How can a small protein grip a surface that mixes greasy side chains, charged groups and exposed backbone? It has to cover the hydrocarbon while giving polar atoms partners in exchange for the water they lose. Here the surface belongs to a Uma2 family endonuclease from Acidobacteriota, possibly a single domain of it, and the partner is a 63-residue minibinder.

Target: MGATTKLNFEEFWRLRDAAQDSARYELDEGELLLTPSPAPRHNIVRYRLRRALTDFVQAYHLGLVLDETDFRLSENTVRKPDLAFIARERMKGFDPDRSPIECAPSLAVEVISPTNLAQDTLKKVHQYMAAGCQSVWLAYPALRLIEIHDAAGVREIAEPQSLIEERLFPGLKFSLLLTALFDDNPER

Starting binder: MEKTIRVRFPNGIVVEVTFEELLKYIEAKASGELTPEEEEALADVIEEIDRQMKELEELEARR

Modelled complex:
Amino acid sequence: MGATTKLNFEEFWRLRDAAQDSARYELDEGELLLTPSPAPRHNIVRYRLRRALTDFVQAYHLGLVLDETDFRLSENTVRKPDLAFIARERMKGFDPDRSPIECAPSLAVEVISPTNLAQDTLKKVHQYMAAGCQSVWLAYPALRLIEIHDAAGVREIAEPQSLIEERLFPGLKFSLLLTALFDDNPER
Amino acid sequence: MEKTIRVRFPNGIVVEVTFEELLKYIEAKASGELTPEEEEALADVIEEIDRQMKELEELEARR
């Protein structure tokens, strides 16, 4: 009868590789986090964000946008953000056939469920930033707002404003209207 | 091996299981078969984890 112990990466990856369900498996400093599939609202917001980011990133050849991809942020932390952007200058040696990605993304985007604890969300932001992520976006569909975390601090953007991002994209300006992002009509 | 680990859910609830119980749970969810002895040994673990997952899904659906 042993005391509670932490998972190492190899144990976590074995559990994650054995899974064939839609649940999300993450490793948080040696602790397993198990998250069920999200509601359709979450996925609609993620899709709209991904579409806007991908269109912009591709138009200016800025890098790669991925969804639901595992990033190893430290020895015993593996996160799977809803979206990630990897800047072109970070893609040296990038191997698309290897998982997890062994570095932080340039941008991590998390779409936040009302059931998530605020403490866990802030810890996750810290883990991304400490690993070298330049910015973390927290989208709150229930609140119809986005928080942006970066080196300059925290910005809150709510309807009817647009998210304006200039720091992540030197010489360029990304813009996303929040009324469009959080539109209740799923066909939009 | 009797390594006990914590499975945490987004609402902060924790279920404690052995690594082998959890691996068997995951394999069973992936269409693996269990012996009658394994089914009995894992019943409580399966019920607890599935209950937490279902409760979280239901809370999501009410929003």

All structures and binding effects come from building and evaluating computer models, with nothing measured. Each variant mutates the running best, which at first is the starting binder.

What does V7T/P10I/I26V do? Binder Val7 lies against target Leu32 and Leu34, Pro10 meets target Thr35 and bonds to the Leu117 backbone, and Ile26 covers target Leu15, Ala18, Ala19 and Tyr25.

Prediction: The variant scores below the start and is dropped. Thr7 loses target Leu32 and Val26 loses Leu15. Ile10 reaches target Thr115 and Asn116, and its backbone bond shifts to Leu34. Thinner coverage of the leucines may be the cost, though no mutation is isolated.

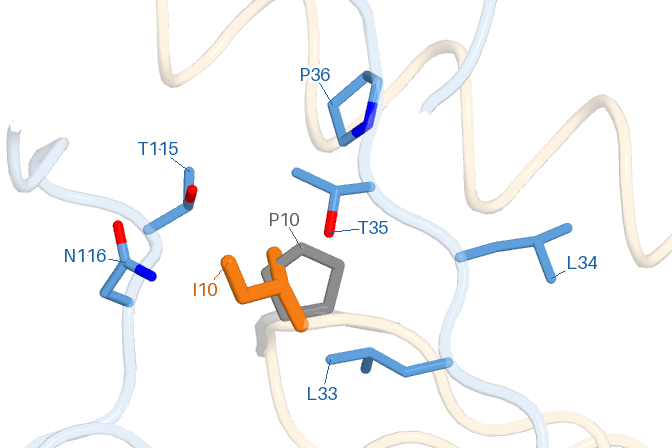
P10I near target Leu34, Thr35, Thr115 and Asn116, with the old side chain gray, the new one orange and target residues blue. Here and below, any dashes link polar atoms that lie close in one sampled model; a bond that most other predictions lack is treated as absent in the text.

How does V7I/F19Y/R63F compare? Val7, in the binder's first strand, touches target Leu32 and Leu34. Phe19, in its first helix, rests against target Leu7, Glu11, Arg14 and Leu15, and terminal Arg63 meets target Pro114.

Prediction: This is a better predicted binder and becomes the running best. Ile7 keeps both leucines, Tyr19 gives up Arg14 but hydrogen-bonds to the target's Glu11 backbone, and Phe63 only grazes Pro114. Binder Glu60 gains a bond to the target's Ala39 backbone. Extra hydrocarbon at 7 and a hydroxyl at 19 plausibly help, but the credit belongs to the set.

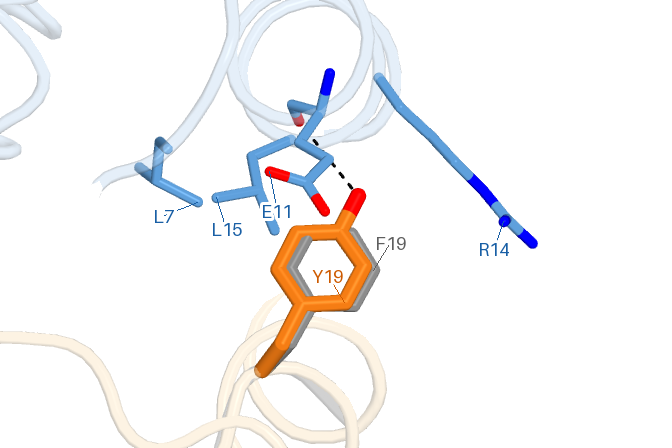
F19Y beside target Leu7, Glu11, Arg14 and Leu15.

What follows from T4K? Binder Thr4, in the first strand, forms a backbone hydrogen bond with target Thr5.

Prediction: The variant scores level with the running best and is not kept. Lys4 preserves the bond and adds contact with target Thr4. A bond between backbones probably cares little about this side chain.

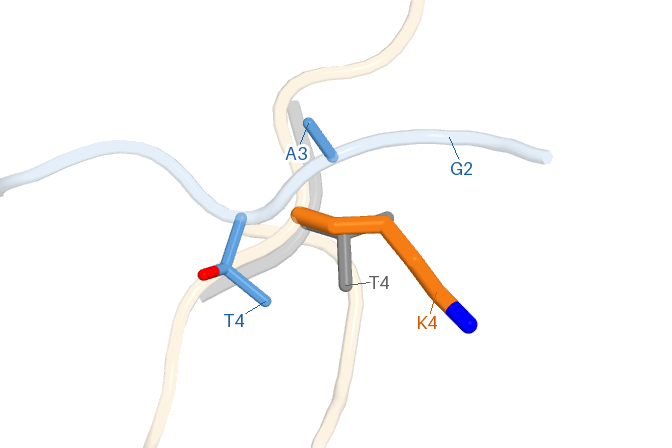
T4K near target Gly2, Ala3 and Thr4.

What about I5D/Y19Q/M53L? Binder Ile5 and Tyr19 both touch target Leu7, with Tyr19 also engaging Glu11 and Leu15. Met53, in the second helix, spans target Leu34, Thr35 and Pro36.

Prediction: These mutations are expected to reduce affinity sharply and are discarded. Asp5 and Gln19 leave target Leu7 and retain only faint contacts, while Leu53 loses Thr35. Binder Lys3 also loses its salt bridge to target Glu11 and its bond to the Lys6 backbone. Placing charged and polar groups beside a hydrophobic patch is the likely problem.

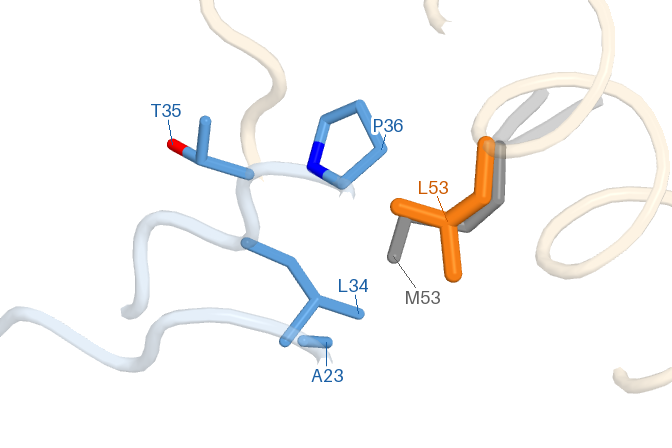
M53L beside target Leu34, Thr35 and Pro36.

How does R6F/E57W/E60Y fare? Binder Arg6 touches target Thr4 and forms a salt bridge with Glu31. In the second helix, Glu57 meets target Pro36, while Glu60 contacts Pro38, Ala39 and Ser113 and bonds to the Ala39 backbone.

Prediction: The change is computed to be unfavorable, so the running best stands. Phe6 keeps only target Thr4, Trp57 shifts to Ala39, and Tyr60 keeps its neighbors without the hydrogen bond. The rings apparently fail to repay the lost polar interactions.

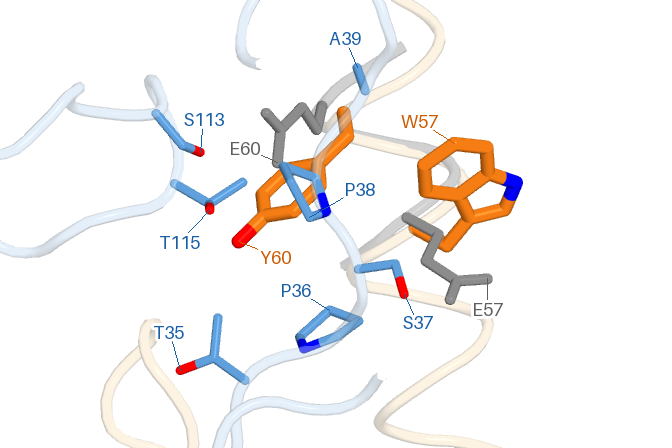
E60Y and E57W near target Pro36, Pro38, Ala39 and Ser113.

What does E48K do? Glu48 sits in the binder's second helix and has no lasting contact with the target.

Prediction: The mutation is expected to enhance affinity and joins the running best. Lys48 makes no lasting contact either, and binder Leu59 loosens from target Thr115, so the contacts do not explain the gain. Reversing a charge on this acidic binder might improve long-range electrostatics or the helix itself.

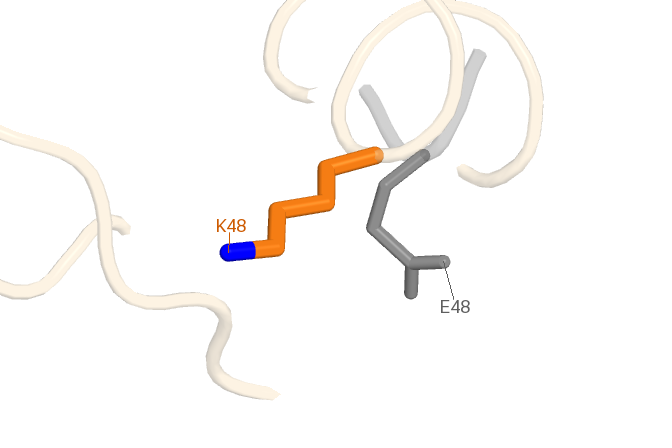
E48K, with no target residue close enough to be drawn.

And L59E? Binder Leu59, late in the second helix, only brushes target Thr115.

Prediction: Computed binding is essentially unchanged, and Leu59 stays. Glu59 sits more firmly against target Thr115, but this peripheral contact seems to be worth little.

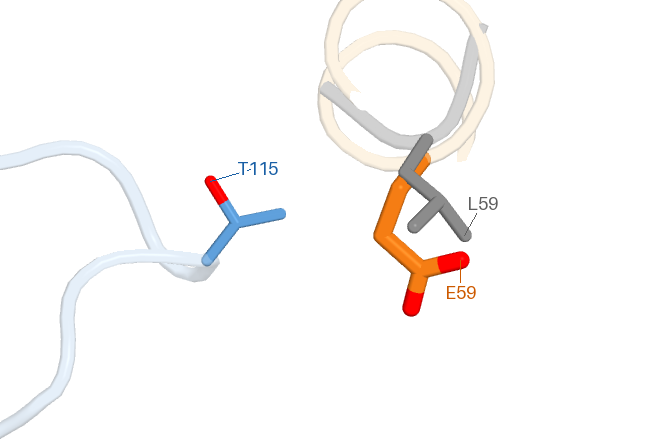
L59E beside target Thr115.

What comes of V14A/E16D/E60D? In the binder's second strand, Val14 has no persistent target partner and Glu16 grazes target Thr4. Glu60 bonds to the target's Ala39 backbone.

Prediction: The variant scores about the same and is set aside. Ala14 remains out of contact, Asp16 settles against target Thr4, and Asp60 hydrogen-bonds to Thr115 instead of Ala39. Binder Arg6 loses its salt bridge to target Glu31. Gains and losses may cancel, or each may be small.

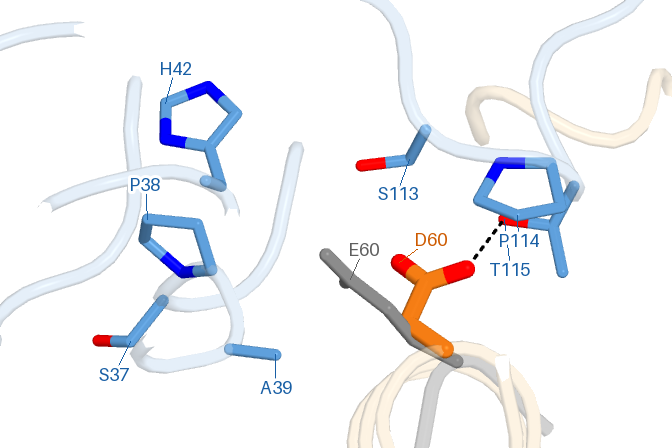
E60D near target Ala39, Ser113 and Thr115.

How does E57K compare? Binder Glu57 lies against target Pro36.

Prediction: It is neither a better nor a poorer predicted binder, and Glu57 remains. Lys57 keeps target Pro36 and adds a hydrogen bond to Ser37. An exposed bond like this may simply replace one made with water.

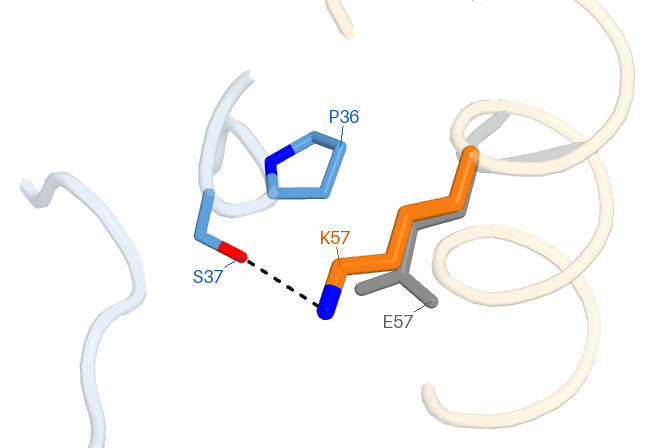
E57K beside target Pro36 and Ser37.

What is the effect of Y19L/L22Y/E57F? Binder Tyr19 contacts target Leu7, Glu11 and Leu15 and bonds to the Glu11 backbone. Leu22, on the same helix, touches target Leu15, and Glu57 touches Pro36.

Prediction: The variant scores below the running best and is dropped. Leu19 loses target Leu7 and the hydrogen bond, and Phe57 finds no stable partner. Tyr22 adds target Leu32 and a hydrogen bond to Tyr25, yet the set still loses, perhaps because leucine cannot replace the ring at 19.

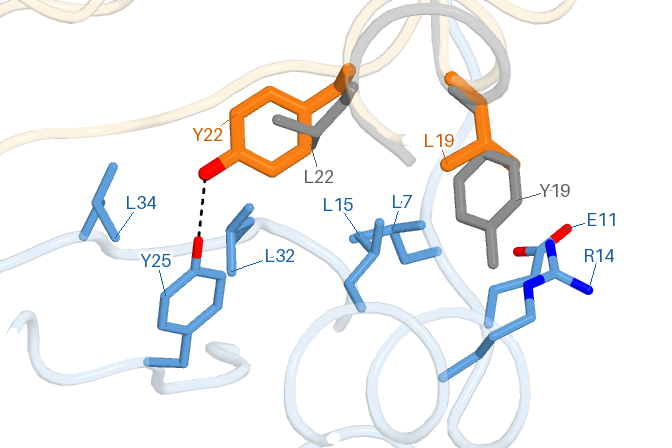
Y19L and L22Y among target Leu7, Glu11, Leu15, Tyr25 and Leu32.

What about R8H/E27M/E57L? Binder Arg8 forms salt bridges with target Asp28, Glu31 and Asp120, lies near the like-charged Arg79, and pairs its backbone with Leu32 and Leu34. Glu27 skims target Ala18, and Glu57 meets Pro36.

Prediction: The change is computed to be neutral and is not carried forward. His8 gives up the salt bridges but hydrogen-bonds to target Glu31 and keeps the backbone pairing. Met27 and Leu57 touch what their predecessors did. The pairing may matter more than the charge, and relief from target Arg79 could offset some loss.

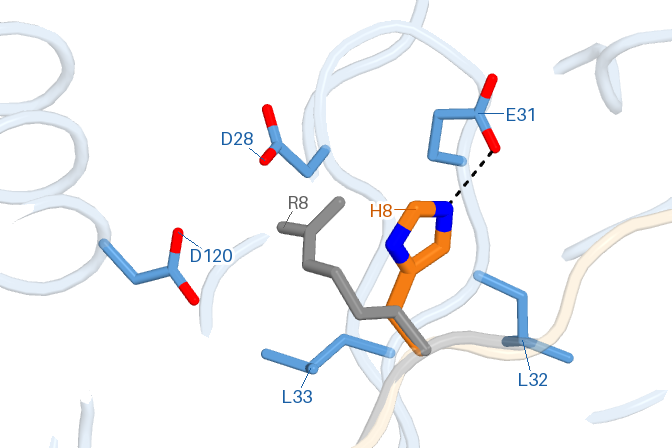
R8H near target Asp28, Glu31, Leu32, Leu33 and Asp120.

How does R8H/F9Y/Y19Q fare? Binder Arg8 bridges the same target acids, Phe9 rests against target Leu34, and Tyr19 engages target Leu7, Glu11 and Leu15.

Prediction: This is a poorer predicted binder, and the running best holds. His8 behaves as before and Tyr9 keeps target Leu34, but Gln19 retains only Leu7. Binder Lys3 again loses its links to target Lys6 and Glu11, as in the earlier Gln19 variant. Since His8 was tolerated in other company, Y19Q is the leading suspect, though F9Y could contribute.

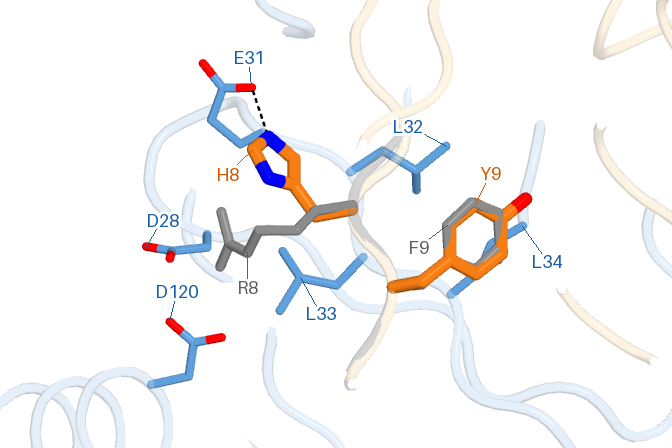
R8H and F9Y near target Glu31, Leu32, Leu33 and Leu34.

What does E16D do alone? Binder Glu16 makes glancing contact with target Thr4.

Prediction: Expected affinity hardly moves, so Glu16 stays. Asp16 makes firmer contact with target Thr4, while the salt bridge from binder Arg6 to target Glu31 disappears again. That bridge therefore looks dispensable, and its loss may not explain the earlier result with Phe6.

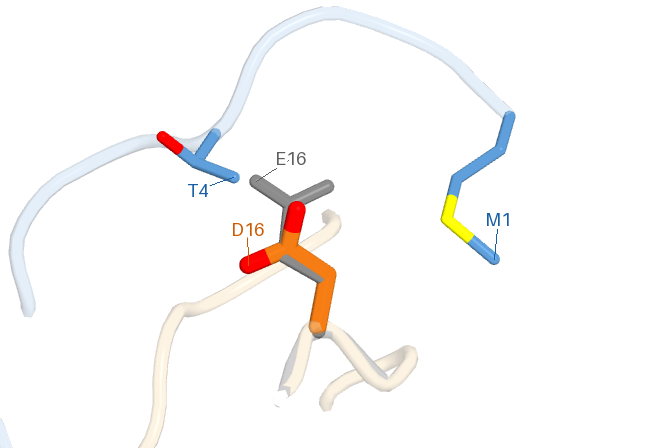
E16D near target Met1 and Thr4.

How does T4K behave with Lys48 present? Binder Thr4 now touches target Thr4 as well as bonding to the Thr5 backbone.

Prediction: The variant again scores level and is not adopted. Lys4 retains both interactions, supporting the idea that this position works mainly through its backbone.

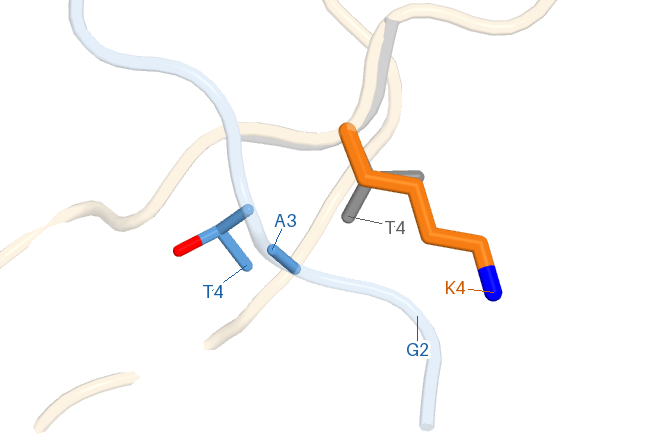
T4K beside target Gly2, Ala3 and Thr4.

What follows from L56V? Binder Leu56, in the second helix, leans on target Pro36.

Prediction: No clear change in affinity is expected, and Leu56 is retained. Val56 still reaches target Pro36, although binder Pro10 loses its backbone bond to target Leu117. A smaller hydrophobic group appears sufficient here.

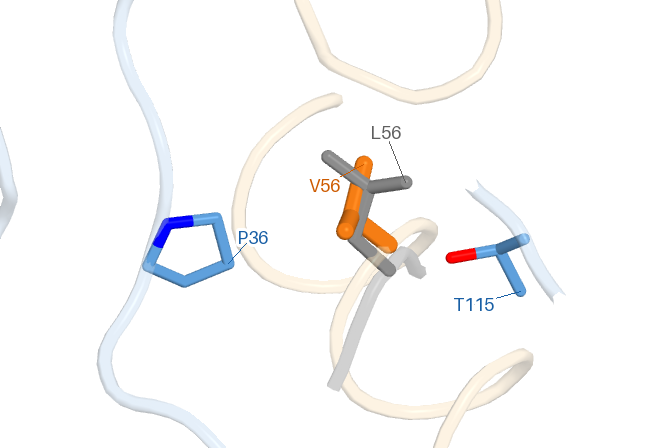
L56V near target Pro36 and Thr115.

The overall best is V7I/F19Y/E48K/R63F, which scores above the start and has a confidently predicted interface.

Final binder: MEKTIRIRFPNGIVVEVTYEELLKYIEAKASGELTPEEEEALADVIEKIDRQMKELEELEARF

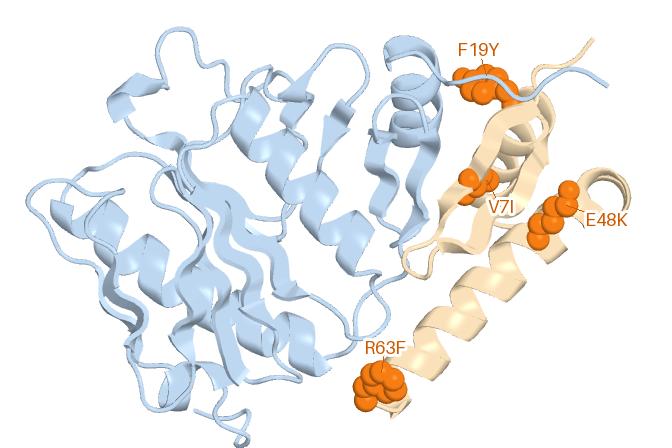
The final complex, with the target pale blue, the binder pale orange and side chains that differ from the start as orange spheres.

What does this target want? The predictions favor a binder strand whose backbone pairs with target Thr5, Leu32 and Leu34 through positions 4 and 8, with hydrophobic side chains at 5, 7 and 9 covering target Leu7, Leu32 and Leu34. They favor tyrosine at binder position 19, which combines nonpolar contact with a bond to the target's Glu11 backbone, and aliphatic residues at 22, 23 and 26 around target Leu15. Binder Met53 and Leu56 cover target Pro36, and Lys3 pairs with target Glu11. Lysine is preferred to glutamate at binder position 48, the only gain traced to a single mutation.

The side chains tested at binder positions 4, 16, 56 and 59 make little computed difference, and neither do histidine at 8 or lysine or leucine at 57. The predictions discourage polar replacements at 5 and 7, shrinking Ile26, removing the ring at 19, and aromatics at 6, 57 and 60, though each of these cautions rests on mutations made in combination.